Client: Which surface of the target does this nanobody cover? The target is 4-hydroxybenzoyl-CoA thioesterase from Shimia: MDPTHTTTRDIVFGDCDPAGIVYYPNIYAWIDGTFHHYLLQFGGHQVVCEAVGSVGFGLFETRARYERALRIGDRLSIEMRIVEWARKTVTVAYRGVVDGHVAFEGTEIRGFFEMRDGRMRAGEMTPLKTFLEREAAS

The starting binder is: EVQLVESGGGLVQPGGSLTLSCAASGSISNINWMAWYRQAPGKKRELVAGITSGGSTVYADSVKGRFTISRDNAKNSVYLQMNSLRAEDTAVYYCAVLLKRPPPDIHWGQGTLVTVSS

The predicted pose of the binder on its target:
């Protein structure tokens, strides 16, 4: 199955710890960045939120599994797939690939947050799902 | 109903310039996102440039420094100034707007062909 969105980056010295291996919190930042880069195709997080009636697409859970070290000079490709729509959440999967080999896998569970009665609450995913699925079909 | 009227496409030599224009009309309250996308044969449609009602812009890396997007909120119109055109810019260019109404939809123009050739 083809990814929903892909970003690329070249691994540089500043991405790495003293052992010359990518410092793991950067992987979470890059996973989050890939989701938001996808949303830039539609004007970005704020524009999409305003269109669908959300105040934010926040995280309930994020996980990563590390398969291979990432090092200076690697060209990392991060593939994003929307793998499951539930009533109030969406599950997004990520694969980090270097030279055809998987370096990491990641998963995010995101919510649709809205303001109701002056409180931020998790709402239904339907407005975002419908919007994104319509765009995927084009 | 929303109507998008695109203009400005055509044949141009490499290094040349074109300005694309798009006017939105019909049931068009609260347009935030206005944008130009393009599709070359055999490729996926891609964002070229977009602009919000507040003036914030997004550009594809391949066009930064060469293309400029602008809009006129009073006329509900969006413009793409394309300078230093290259053969790889050849595509059908589509105007698009995102309306803030349930359900939110991107509305697409019919497209205008830009051909960059000697």
């Amino acid at each position: 199955m083809d990814p929903t969105h892909t970003t690329t980056r070249d691994i540089v010295f500043g991405d790495c710890d003293p052992a010359g291996i990518v410092y793991y919190p950067n992987i979470y930042a890059w996973i989050d960045g890939t989701f938001h880069h996808y949303l830039l195709q539609f004007g970005g997080h704020q524009v999409v939120c305003e269109a669908v009636g959300s105040v934010g697409f926040g995280l309930f859970e994020t996980r990563a599994r590390y398969e291979r070290a990432l090092r200076i000079g690697d060209r990392l490709s991060i593939e994003m797939r929307i793998v499951e729509w539930a009533r109030k959440t969406v599950t997004v999967a990520y694969r980090g690939v270097v030279d055809g080999h998987v370096a990491f896998e990641g998963t995010e569970i995101r919510g649709f947050f809205e303001m109701r009665d002056g409180r931020m609450r998790a709402g239904e995913m339907t407005p975002l799902k419908t919007f994104l699925e319509r765009e995927a079909a084009s | 109903e929303v109507q998008l009227v695109e203009s400005g496409g055509g044949l141009v030599q490499p290094g040349g310039s074109l300005t694309l224009s798009c006017a939105a009309s019909g049931s068009i309250s609260n347009i935030n996102w206005m944008a130009w996308y393009r599709q070359a044969p055999g490729k996926k449609r891609e964002l070229v440039a977009g602009i919000t009602s507040g003036g914030s812009t997004v550009y594809a890396d391949s066009v930064k420094g060469r293309f400029t997007i602008s809009r006129d909120n009073a006329k509900n119109s969006v413009y793409l100034q394309m300078n230093s055109l290259r053969a790889e810019d050849t595509a059908v260019y589509y105007c698009a707007v995102l309306l803030k109404r349930p359900p939110p939809d991107i509305h697409w123009g019919q497209g205008t062909l830009v051909t960059v050739s000697s």

Consultant: It covers a mostly helical patch, where the target's hydrophobic Phe42, Val47, Ala51, Val52 and Phe131 lie alongside Gln41, Gly43 and the charged Glu50, Arg134 and Glu135. Numbering is sequential along each chain, with no antibody scheme. All the structures and binding effects I describe are computed, not measured.

Client: The first step pairs N32R and W33Y in CDR1. What happens?

Consultant: Predicted binding is weaker. At the start, the binder's Asn32 rests on target Val47 and hydrogen-bonds to Glu50, while its Trp33 covers Phe42, Gly43 and Val47. The variant has no reliable pose, and neither edit can be blamed individually. The starting design remains the incumbent, our best so far.

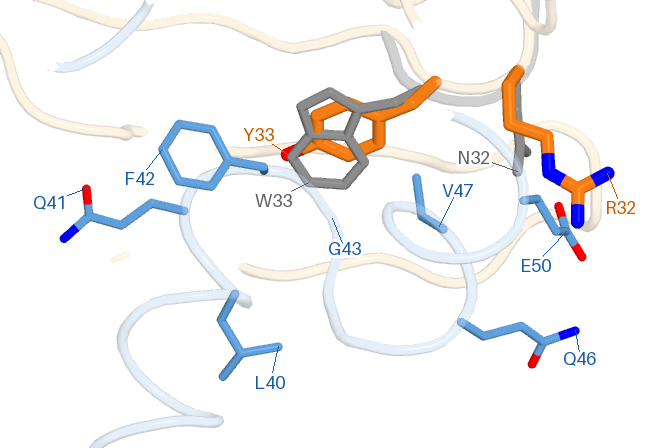
N32R and W33Y laid onto the earlier pose near target Phe42, Val47 and Glu50, with old side chains gray, new ones orange and target residues blue. Throughout, dashed lines are the polar contacts of just the one model drawn; only those that persist from model to model count as bonds in the text.

Client: What about P104F in CDR3?

Consultant: It weakens predicted binding. The binder's Pro104 nestles against target Ala51, Val52 and Phe131, whereas the variant cannot be placed confidently. Phenylalanine may be too bulky there, so proline stays.

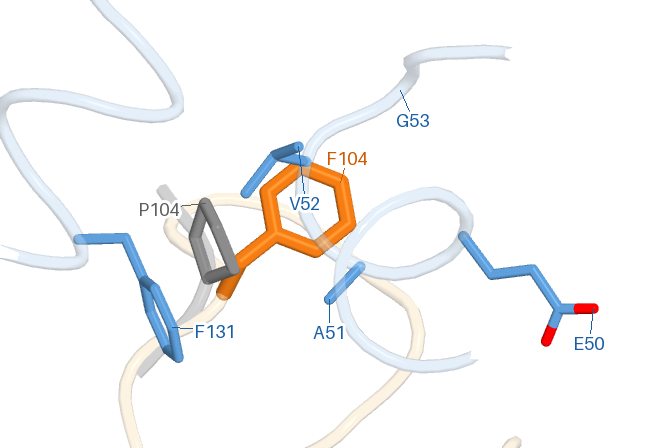
P104F overlaid on the earlier pose, near target Ala51, Val52 and Phe131.

Client: And W33P together with I106M in CDR3?

Consultant: Predicted binding is far weaker, and both are dropped. The binder's Ile106 normally meets target Phe42, Phe131 and Glu135, so both edits replace side chains that cover Phe42. No dependable pose emerges, and their effects cannot be separated.

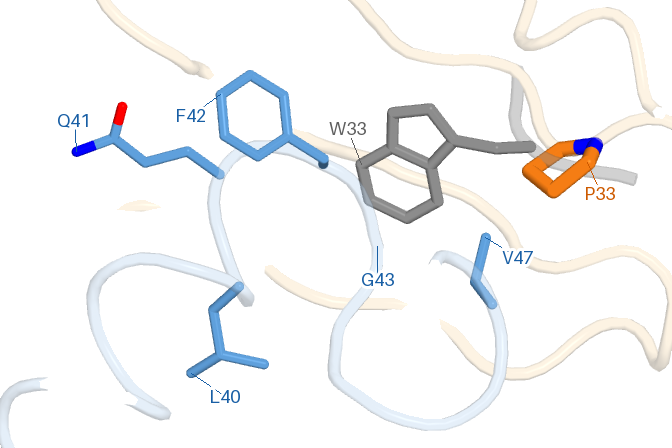
W33P overlaid on the earlier pose, near target Phe42, Gly43 and Val47.

Client: How does I106L do?

Consultant: This step gives stronger predicted binding and becomes the incumbent. Leucine meets the same target residues as isoleucine, while the binder's Lys100 loses its salt bridge to Glu50. Those contacts don't explain the gain, though leucine's different branching may fit better.

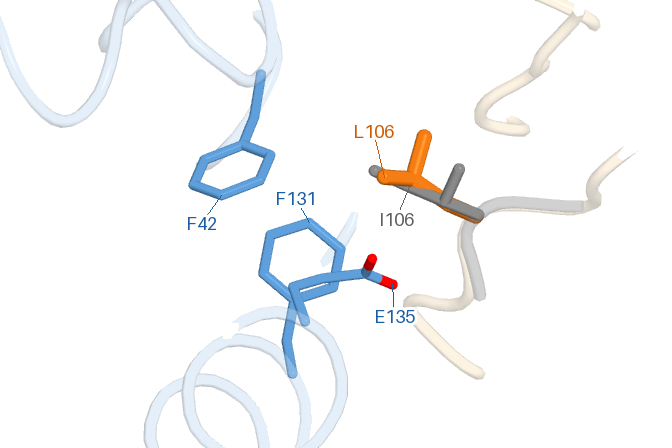
I106L beside target Phe42, Phe131 and Glu135.

Client: What does W33Y do alone?

Consultant: Binding is predicted to be far weaker. The incumbent's Trp33 lies over target Phe42 and Gly43, and tyrosine yields no trustworthy pose. Glycine leaves the target's backbone exposed, which probably suits a broad, flat indole better than a single ring. Tryptophan stays.

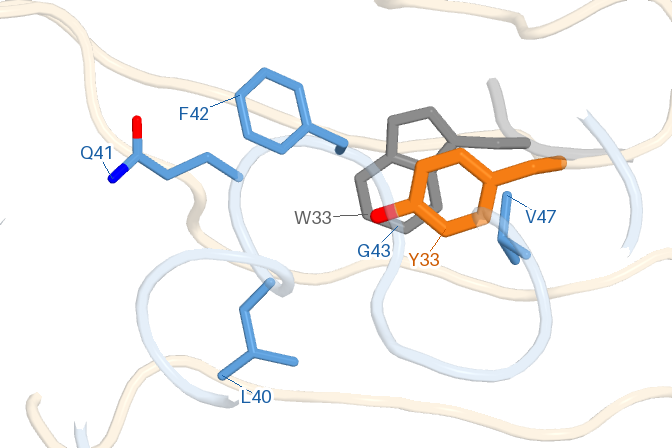
W33Y overlaid on the earlier pose, near target Phe42 and Gly43.

Client: And L98I, in CDR3?

Consultant: Predicted binding is stronger, so the edit carries forward. The binder's Leu98 sits against target Ala51 and Phe131, whereas Ile98 engages Phe42 and Val47. The two are equal in size, suggesting that shape matters on this hydrophobic surface.

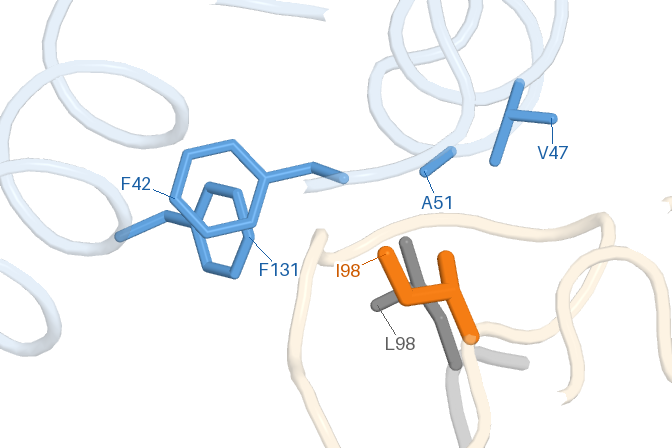
L98I among target Phe42, Val47, Ala51 and Phe131.

Client: What comes of T52S in CDR2?

Consultant: Far weaker predicted binding, so threonine stays. The binder's Thr52 only grazes target Gly43 and Val47, and serine grazes just Val47. Elsewhere, binder Leu106 loses contact with Phe42, and binder Asp105 no longer sits near the like-charged Glu135. These small, mixed changes don't account for so large a drop.

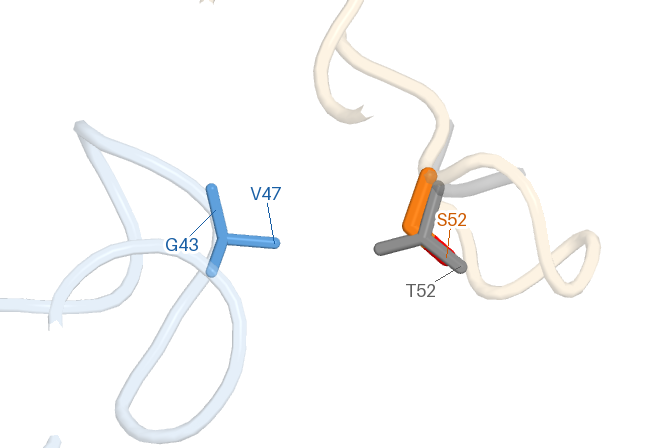
T52S near target Gly43 and Val47.

Client: Suppose N32L comes with D105G in CDR3?

Consultant: Together they strengthen predicted binding and join the incumbent. Binder Leu32 lies against target Glu50 and Ala51, replacing asparagine's hydrogen bond and Val47 contact. Binder Gly105 merely brushes Phe131 and Arg134, giving up aspartate's salt bridge to Arg134 but also its likely repulsion from Glu135.

Meanwhile, the binder's Ile98 gains target Phe131, its Trp33 loses Val47, and its Pro104 loses Ala51 and Pro127. Nonpolar packing or charge relief could be responsible, but neither edit is isolated.

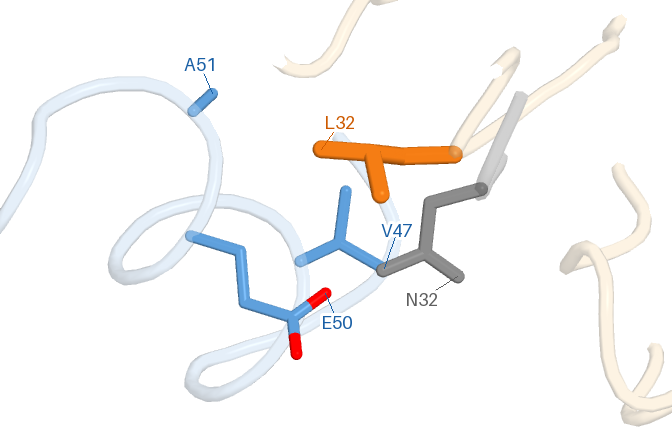
N32L beside target Val47, Glu50 and Ala51.

Client: How about P103E with L106F, both in CDR3?

Consultant: Predicted binding comes out weaker, and the incumbent stands. Binder Pro103 skims target Arg134, while glutamate finds no lasting partner. Binder Phe106 reaches Phe42, Phe131 and Glu135, where leucine now meets only Phe42, but the binder's Pro104 loses Phe131. The ring may crowd its neighbour, though either edit could be at fault.

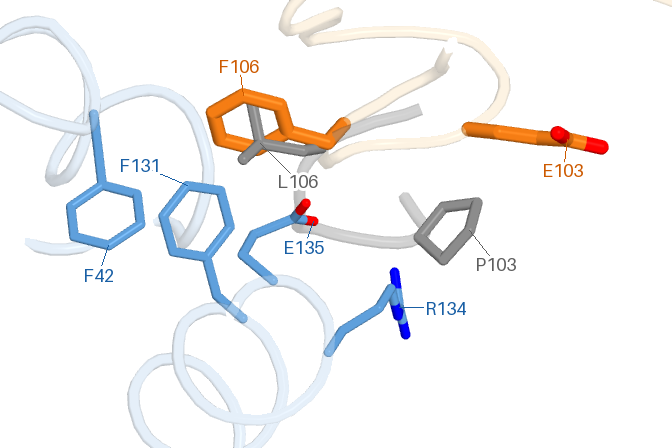
P103E and L106F with target Phe42, Phe131, Arg134 and Glu135.

Client: And L99M, in the same loop?

Consultant: Predicted binding is essentially unchanged. Either side chain hardly reaches target Ala51, so there is probably little to gain or lose. Leucine is kept.

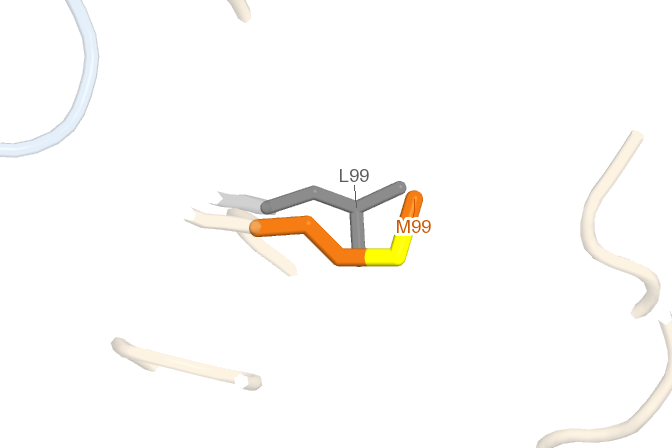
L99M, with no target residue close enough to draw.

Client: What follows from P103R plus G105I?

Consultant: The pair makes predicted binding weaker and is set aside. Binder Arg103 holds no steady contact in place of proline's light touch on target Arg134, while binder Ile105 presses against that arginine. Added positive charge or the loss of glycine's flexibility might be the cost.

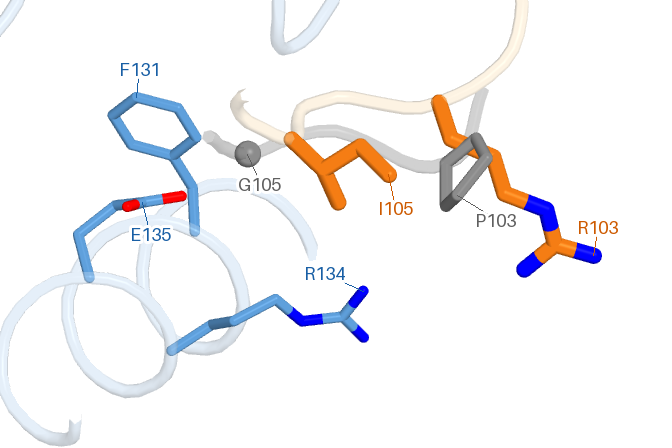
P103R and G105I near target Phe131, Arg134 and Glu135.

Client: How does W33T fare?

Consultant: Predicted binding is much weaker, so the incumbent holds. No convincing pose appears, presumably because threonine is too small to span target Phe42 and Gly43 as tryptophan does.

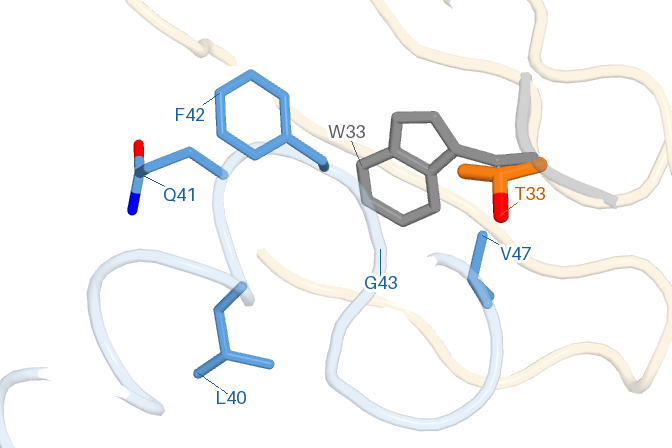
W33T overlaid on the earlier pose, near target Phe42 and Gly43.

Client: And P104V?

Consultant: It leaves predicted binding about level, and proline is retained. Valine keeps the contact with target Phe131 and the backbone hydrogen bond to Arg134, but loses Val52. Taken with P104F, this suggests the position needs something compact.

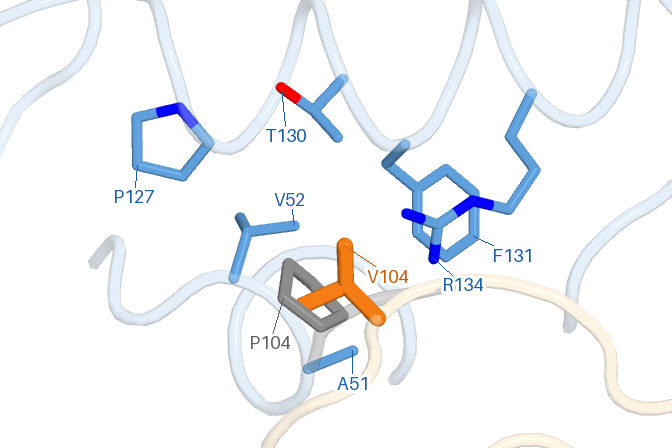
P104V near target Val52, Phe131 and Arg134.

Client: What does I98F bring?

Consultant: Much weaker predicted binding. The binder's Ile98 fits among target Phe42, Val47 and Phe131, whereas the variant's placement is uncertain. An aromatic ring probably overfills that space, so isoleucine stays.

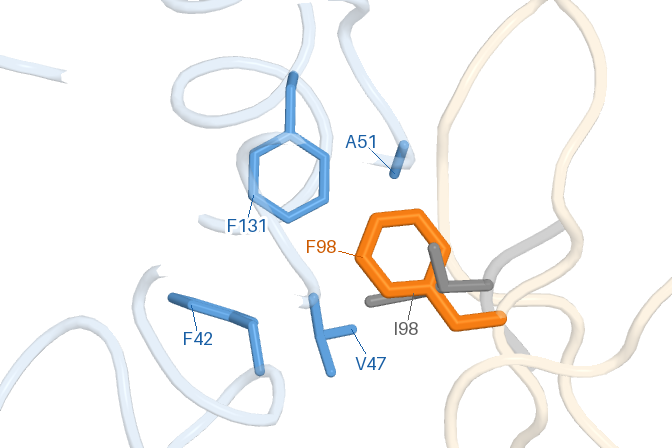
I98F with target Phe42, Val47, Ala51 and Phe131.

Client: And W33A?

Consultant: Predicted binding is far weaker, and the edit is discarded. There is no reliable pose to inspect, but a methyl group is unlikely to replace tryptophan's coverage of target Phe42 and Gly43.

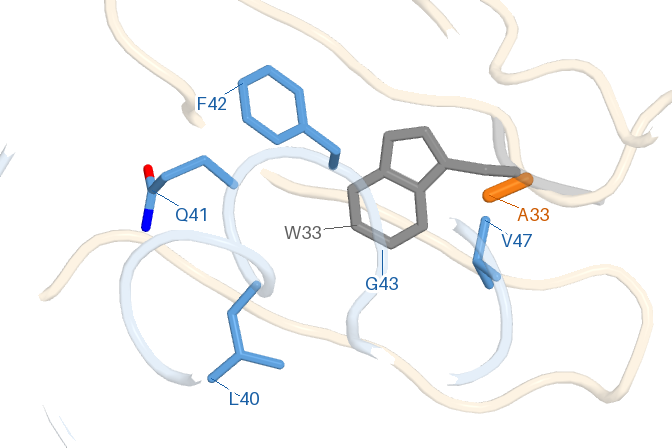
W33A overlaid on the earlier pose, near target Phe42 and Gly43.

Client: Which design is best overall?

Consultant: The incumbent carrying N32L, L98I, D105G and I106L: EVQLVESGGGLVQPGGSLTLSCAASGSISNILWMAWYRQAPGKKRELVAGITSGGSTVYADSVKGRFTISRDNAKNSVYLQMNSLRAEDTAVYYCAVILKRPPPGLHWGQGTLVTVSS

Its predicted binding is far stronger than the starting design's, and its interface is modelled with moderate confidence.

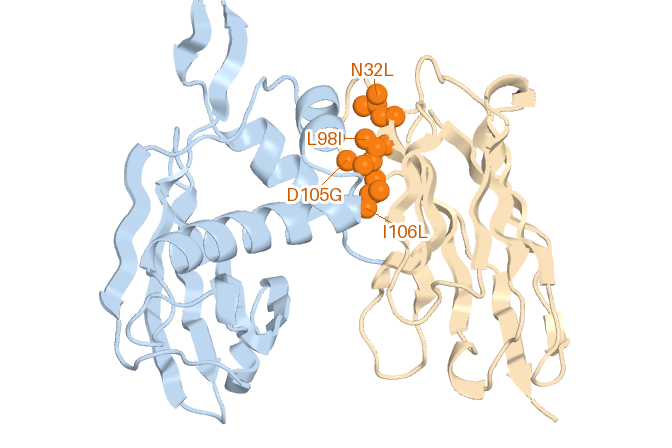
The final complex, with the target pale blue, the binder pale orange and side chains that differ from the start as orange spheres.

Client: So what does this target want from a binder?

Consultant: The predictions favor closely fitted hydrophobic side chains around target Phe42 and Phe131. On the binder, that means broad, aromatic Trp33, branched Ile98, a compact proline or valine at 104, and leucine over isoleucine at 106. In the framework, Tyr37 hydrogen-bonds to the backbone of target Gln41, and the binder's Leu47 rests against that same residue. Binder Leu32 and Gly105 are favored as a pair, and its Thr52 is worth keeping despite slight contact. Salt bridges appear less essential, since two disappear in steps with stronger predicted binding.

The predictions argue against replacing the binder's Trp33, trimming its Thr52 to serine, or putting phenylalanine at 98 or 104. Charges at 103, isoleucine at 105 and phenylalanine at 106 also look unfavorable, though that evidence comes only from paired edits.